Mutating a minibinder against a DUF1573 domain-containing protein

A binding site made mostly of loops, with isoleucine and proline set among charged side chains, poses a mixed chemical problem: a binder has to cover the nonpolar surface without stranding polar groups beside it. The site here belonged to a DUF1573 domain-containing protein from Bacteroidota, and the binder was a helical protein of 76 residues. All structures and all effects on binding described here came from computation, with no experimental measurement.

Target sequence: MKKLLFLPLMILGSLTQANAQAPVTSGLETKNGPVMTFDALEYSFGNIKQGETATHEFKFKNSGKEPLIINNAVGSCGCTVPDYPKEPIKPKGSGTIKVTFNSTGKMGIQDKTVTLTYDTDKSIVLHIKGTVEAAPANPTPAETPGQNGGATISTTPAPQVMPTTLPETTKPKN

Starting binder: NDVFENFIEYYRRARRRNPGREKLREVYEFAIYFYRRYLREYREARRRGRRREARRLRRQARVLRRIVPELARLLA

Computed backbone of the complex, before any changes:
């Protein structure tokens, strides 16, 4: 008890340590760096007409214990433009990533992404999804784009099921 | 952009806007944090023999070493 019992930890430490006790700030605590925690990683804009723009703000918190700086945000196409806070986000602080999708030249099911890089080498991917309805019937002479013009099919997951509803379900019958 | 460059841009923008004391204190606290962080990472890079990384981190820490006292004087 005396003495050195709590130094026993130290004694133990001595035992192992011939190696002085490194400060706790060694690399082991890197797990406690900033952590972006989002309310949701996906957003569905439902159905929009070609040429319209969908915009959403993804809300996040820095649930880590260190300040967070976002390095970069890159959309999967030029049609998808992210805007992110340039200032550091304190621990427990919050921020938003604004994502704008321009549907010009797009049709059918869309699943666009934004890749955020933060804290040097951490990354996270956000999704903005939905369906782009065709412009007035005329723009589509023949199935020139029949492939993925978004006519009937999609190449990948179809998020359009989502939140806002289907157009026809609500319109015609009334 | 990397974390350091984004912080430097934030610092420069804040300084151009002639911020009040509360904002200056915020910038100062972040500058201290990044200074200490880059010193820690520099020591780790040296210990692991990562010479190029260590030189980069030392240069970044040196920039912050100038910024921190400047902000402290403005807050005094």
């Amino acid at each position: 008890m005396k003495k050195l019992l709590f130094l026993p930890l130290m004694i133990l430490g001595s035992l192992t340590q011939a190696n002085a006790q490194a400060p706790v700030t060694s690399g082991l605590e890197t797990k406690n760096g900033p952590v972006m925690t989002f309310d949701a990683l996906e957003y569905s804009f439902g159905n929009i007409k070609q040429g319209e723009t969908a915009t959403h703000e993804f809300k996040f918190k820095n649930s880590g214990k260190e300040p967070l700086i976002i390095n970069n945000a890159v959309g999967s196409c030029g049609c998808t433009v992210p805007d992110y806070p340039k200032e550091p986000i304190k621990p427990k602080g919050s921020g938003t990533i604004k994502v704008t999708f321009n549907s010009t030249g797009k049709m059918g099911i869309q699943d666009k992404t934004v890749t955020l890089t933060y804290d040097t080498d951490k990354s996270i991917v956000l999704h903005i999804k939905g369906t782009v309805e065709a412009a007035p019937a005329n723009p589509t002479p023949a199935e020139t784009p029949g492939q993925n013009g978004g006519a009937t099919i999609s190449t990948t997951p179809a998020p359009q099921v989502m939140p806002t509803t289907l157009p026809e379900t609500t319109k015609p019958k009334n | 952009n990397d974390v350091f460059e984004n912080f430097i841009e934030y610092y420069r923008r804040a300084r151009r806007r002639n911020p009040g004391r509360e904002k200056l204190r915020e910038v100062y606290e972040f500058a201290i944090y990044f200074y200490r962080r880059y010193l820690r990472e520099y020591r780790e890079a040296r210990r692991r023999g990562r010479r190029r990384e260590a030189r980069r981190l030392r240069r970044q820490a040196r920039v912050l070493r100038r910024i921190v006292p400047e902000l402290a004087r403005l807050l005094a």

In the starting model, binder helix 1 laid V3, N6 and F7 against target I69, and Y10 against target E87 and P88. On binder helix 2, F30 covered target P67, P88 and K90, F34 touched I69, and Y33 and R37 made polar contacts with target E66 and D119, respectively. Every mutation was in the binder, and each variant was built on the running best and compared with it.

F7Y+E44W ranked worse. F7 had packed on target I69, whereas the tyrosine only grazed I69 and P88. The binder shifted, and its V3 came off target T120. Position 44, on helix 2, had no lasting contact either way. The added hydroxyl may have suited this nonpolar spot poorly, though the two mutations were not separated.

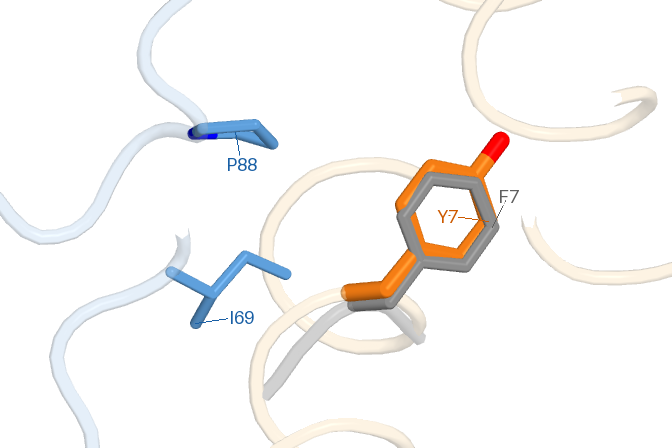
F7Y near target I69 and P88, with the old binder overlaid on the new pose; in the close-ups, old side chains are gray, new ones orange and target residues blue. Dashes in these pictures mark polar contacts in a single prediction; a bond that most other predictions lack is treated as absent in the text.

Y10R+Y33F was predicted to impair binding severely, and the model could not place the binder reliably. Y10 had lain against target E87 and P88, and Y33 had packed on E66 and P67 while hydrogen bonding to E66. Flexible, charged arginine may have been a poor substitute for a ring against proline, but the hydroxyl of Y33 disappeared at the same time.

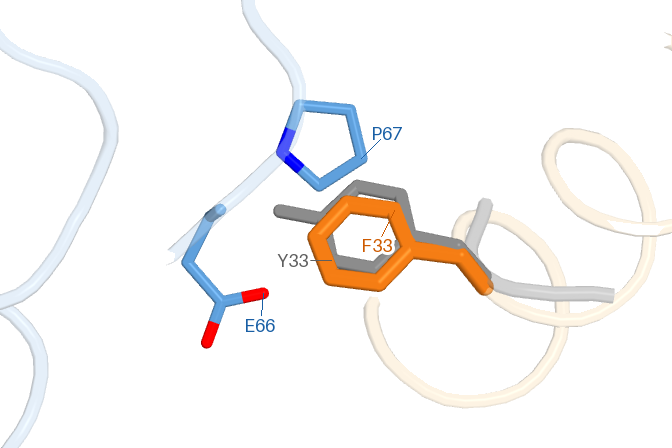
Y33F beside target E66 and P67, with the variant superposed on the earlier pose.

D2H+F7R+F30Y ranked far worse and yielded no dependable complex. D2, in the N-terminal loop, had only brushed target N71. The other mutations put a charge where F7 had met I69 and a hydroxyl where F30 had met P67, P88 and K90. Making both contacts more polar was a plausible cause.

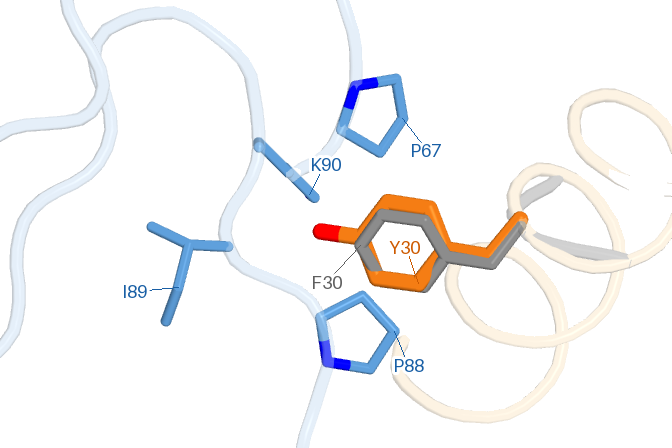
F30Y among target P67, P88, I89 and K90, with the variant overlaid on the earlier pose.

By the model, F30H+F34L was much less likely to bind, and its placement was uncertain. These phenylalanines, a turn apart on helix 2, had together covered target P67, I69, P88 and K90. Histidine is smaller and more polar, and leucine lacks a flat ring, so either could have thinned that cover.

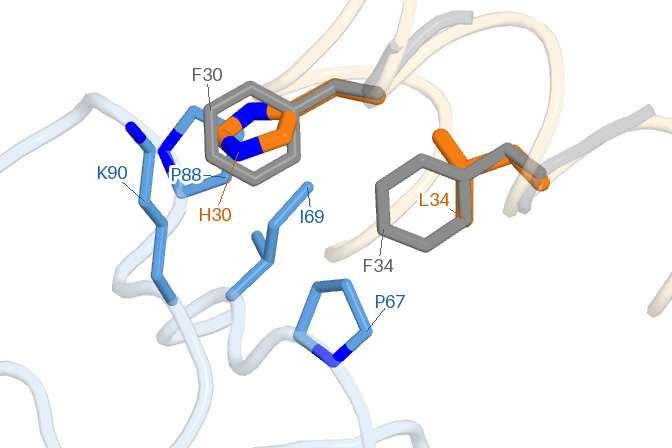
F30H and F34L with target P67, I69, P88 and K90, the variant superposed on the earlier pose.

Predicted binding was far weaker for F7N+E26Y+R40I, which had no trustworthy pose. Asparagine removed the ring that had touched target I69, and tyrosine replaced a helix 2 glutamate that had lain against target K90. R40, further along that helix, had made no steady contact. Lost packing and lost charge complementarity were both possible explanations.

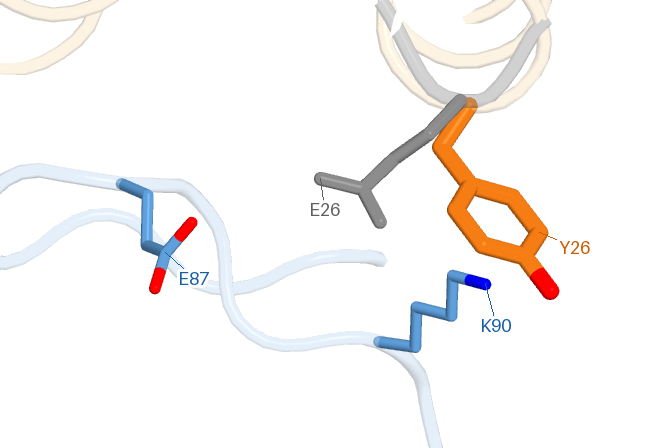
E26Y near target E87 and K90, with the variant placed on the earlier pose.

F7W+E44V ranked worse. Tryptophan kept the packing on target I69 and also reached P88, but binder V3 lost T120, and position 44 still had no steady partner. The larger ring thus touched more of the target without any benefit to the variant, perhaps because it altered how helix 1 sat.

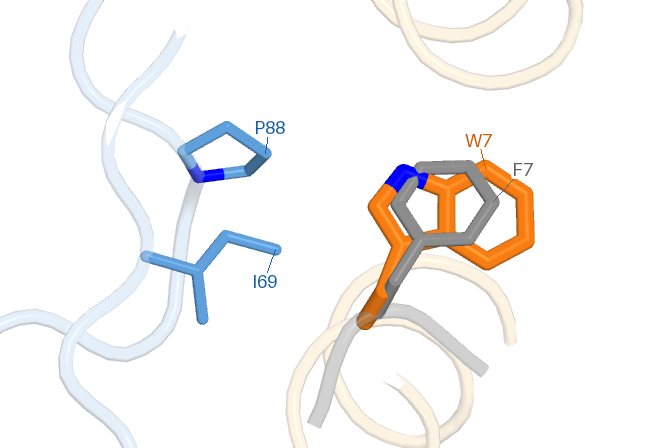
F7W against target I69 and P88.

N1H+K23H+R40Q was predicted to impair binding greatly. Binder N1 had skimmed target N71 and N72, and histidine skimmed only N71. Positions 23 and 40 on helix 2 lacked stable contacts before and after. The pose moved and binder V3 left T120, but these small changes hardly explained so large a drop.

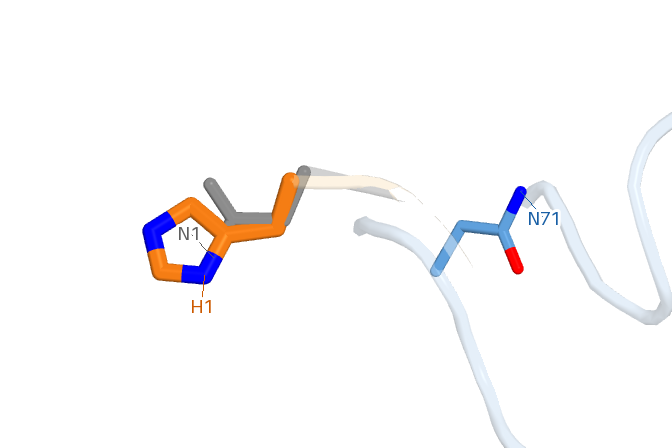
N1H next to target N71.

With N1L+K23R, predicted binding was weaker. Leucine at the N-terminus made only a glancing contact with target N71, and R23 found no partner. Again the binder shifted and its V3 lost T120, with no clear chemical cause.

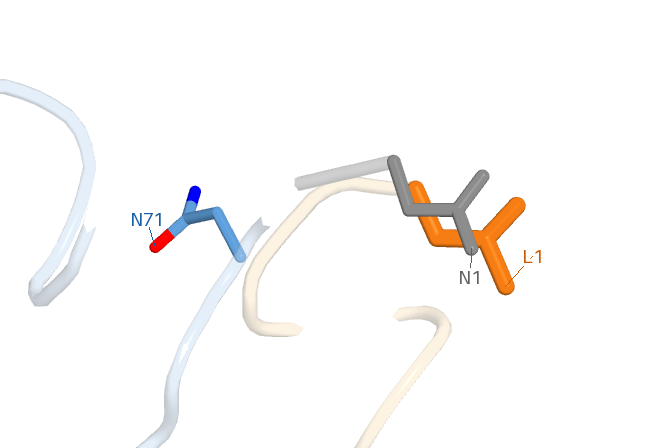
N1L next to target N71.

N1P+V3T+R37K ranked far worse, leaving no reliable pose to inspect. N1 had been marginal, but V3 had packed on target I69, D119 and T120, and R37 had formed a salt bridge with D119. Threonine adds polarity and lysine has a shorter reach than arginine, so both contacts may have been disturbed.

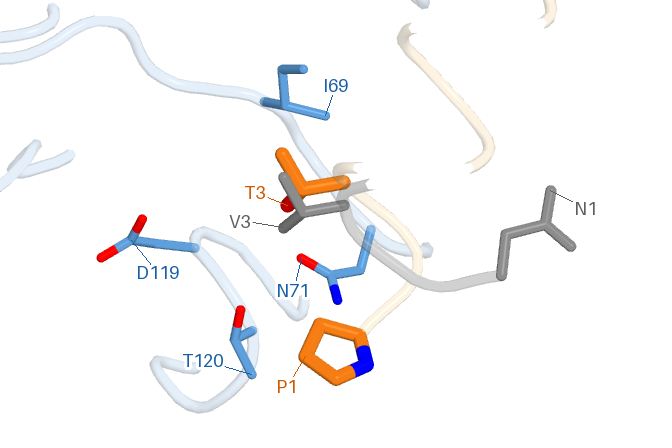
V3T and N1P with target I69, N71, D119 and T120, the variant overlaid on the earlier pose.

D2S+Y33F ranked better and became the running best. Serine, like the aspartate before it, scarcely met target N71. F33 gave up the hydrogen bond to E66 but still packed on E66 and P67, and as the pose shifted, binder F34 gained P67. Better nonpolar cover of that proline, or one less negative charge, might have helped. The hydroxyl of Y33 was dispensable here, which cast suspicion on Y10R in the earlier pairing.

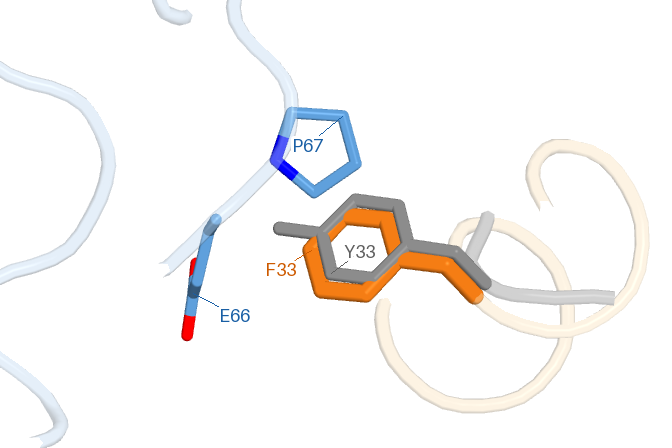
Y33F against target E66 and P67.

N1S+R37H was far less likely to bind, by the model, which found no convincing placement. In the running best, the backbone of N1 hydrogen bonded to target N71, and R37 paired with D119. Serine could in principle have kept a backbone bond, whereas short, mostly neutral histidine could hardly have kept the salt bridge, making R37H the likelier cause.

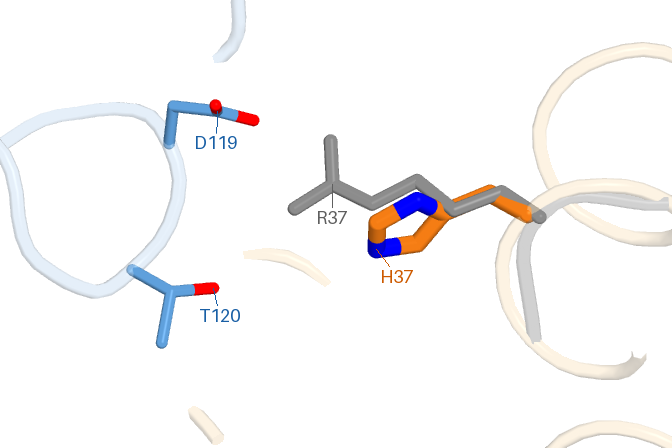
R37H near target D119 and T120, with the variant superposed on the earlier pose.

A14V+Y35A+E44R left the ranking essentially unchanged and was not kept. Position 14 on helix 1 and positions 35 and 44 on helix 2 had no sustained contact with the target in either design, consistent with their tolerating changes of size and charge.

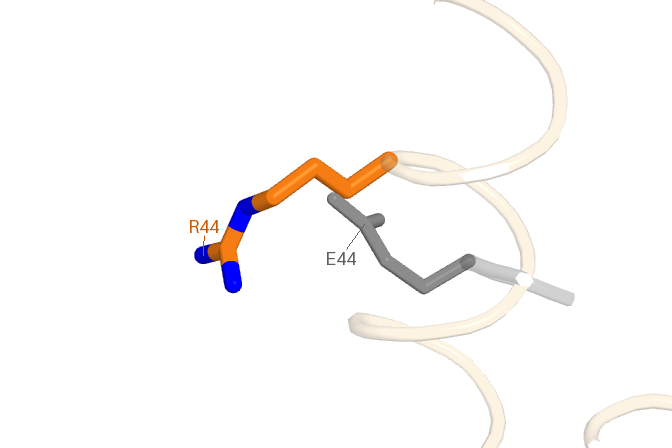
E44R, with no target residue near enough to be drawn.

Predicted binding was about the same for E26Q+F34Y, so the running best stayed. Glutamine lost the salt bridge that E26 had been making with target K90, and Y34 held I69 but let go of P67. Neither contact appeared essential in this design, although the two mutations could have offset each other.

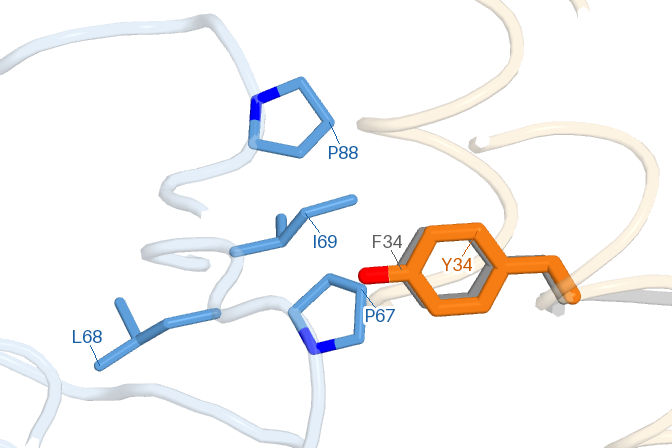
F34Y with target P67, L68, I69 and P88.

N1P+V3T+R37K, now on the design carrying D2S+Y33F, was predicted to improve binding and became the running best. P1 lost the backbone bond to target N71, but T3 hydrogen bonded to N71 through both backbone and side chain while still packing on I69. Binder N6 gained a bond to N71 and lost one to the backbone of I70. K37 formed a salt bridge with E66, where arginine had paired with D119. The amide of N71 can both donate and accept hydrogen bonds, which plausibly suited threonine. Since the same mutations had ranked far worse on the starting design, their value depended on the background, perhaps through the shifted pose.

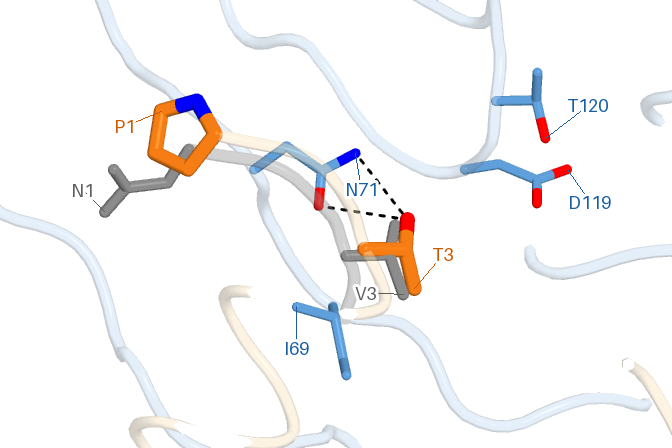
V3T and N1P with target I69, N71, D119 and T120.

F33L+P69R ranked better and was carried forward. F33 had packed on target E66 and P67, while leucine touched only P67. As the binder moved, its E29 formed a salt bridge with target K90, F30 gained I89 and F34 gained P88. Binder T3 left I69, and N6 lost its bond to the backbone of N71. The smaller side chain may have let helix 2 settle against the loops. Binder position 69, on helix 3, made no steady contact, but removing a proline could have affected the fold, so the credit remained unassigned.

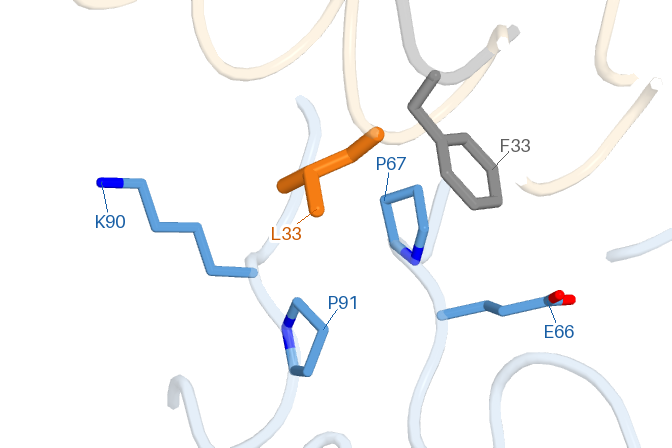
F33L with target E66, P67, K90 and P91.

F30H+F34W made predicted binding far weaker, with no credible pose. By now F30 lay on target P88, I89 and K90, and F34 on P67, I69 and P88. Both variants containing F30H had fared this way, suggesting that histidine was a poor fit, although each had also changed position 34 and tryptophan might have crowded it.

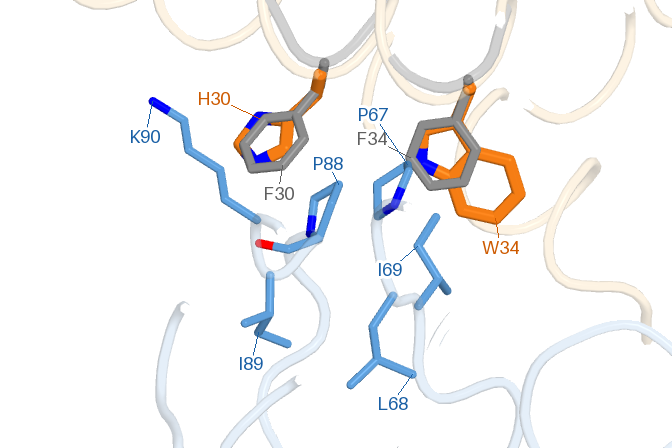
F30H and F34W with target P67, L68, I69, P88, I89 and K90, the variant overlaid on the earlier pose.

F7I+E41Y ranked far worse. Binder E41, on helix 2, had sat near the like charges of target E66 and D119, and tyrosine replaced that repulsion with a hydrogen bond to E66. I7 still packed on target I69. However, the pose shifted and binder R40 lost its packing on E66. Losing the ring at position 7 or adding bulk at 41 may have outweighed the new bond.

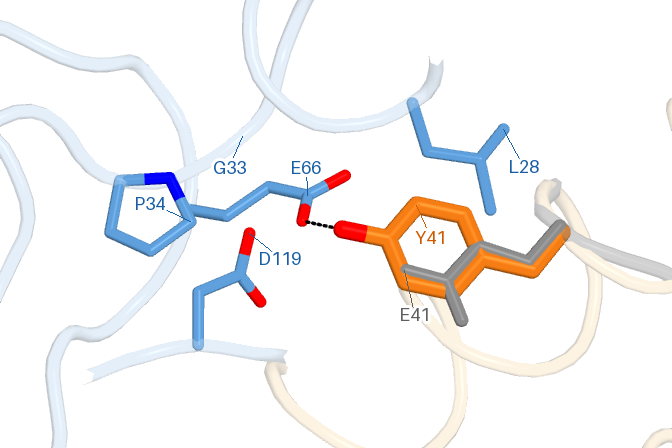
E41Y with target L28, G33, P34, E66 and D119, the old binder superposed on the new pose.

The best design overall carried N1P+D2S+V3T+Y33L+R37K+P69R. It ranked far better than the start, and its interface was predicted with confidence.

Final binder: PSTFENFIEYYRRARRRNPGREKLREVYEFAILFYRKYLREYREARRRGRRREARRLRRQARVLRRIVRELARLLA

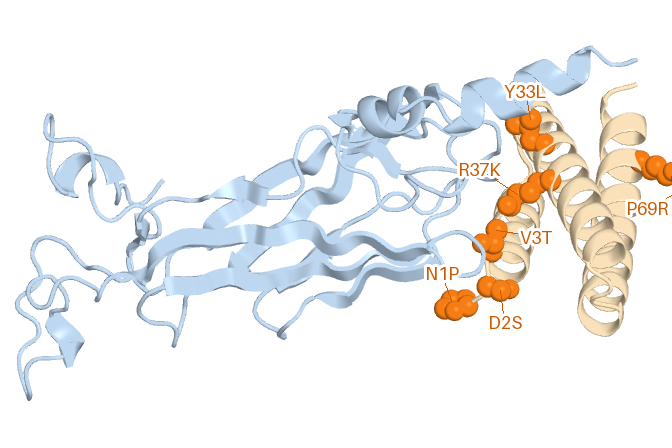
The whole final complex, with the target pale blue, the binder pale orange and the side chains that differ from the start as orange spheres.

The predictions favored a nonpolar core with polar contacts at its edges, though no mutation was tested alone. Binder F7, Y10, F30 and F34 supplied rings to the patch formed by target P67, I69, P88 and I89, and leucine at 33 sufficed against P67. At one edge, binder T3 and N6 hydrogen bonded to target N71. Binder K37 and R40 offered positive charge to target E66, with K37 also reaching D119 in the final model, and binder E29 paired with target K90.

The predictions disfavored every variant that replaced F7, Y10 or F30, even with another aromatic residue at 7 or 30, and also the one with histidine at 37. Position 34 tolerated tyrosine in one variant. Binder E41 remained near like charges, but the one variant that removed it ranked far worse. The model favored keeping the core rings intact and adjusting the residues around them, judging each change in the design that would carry it.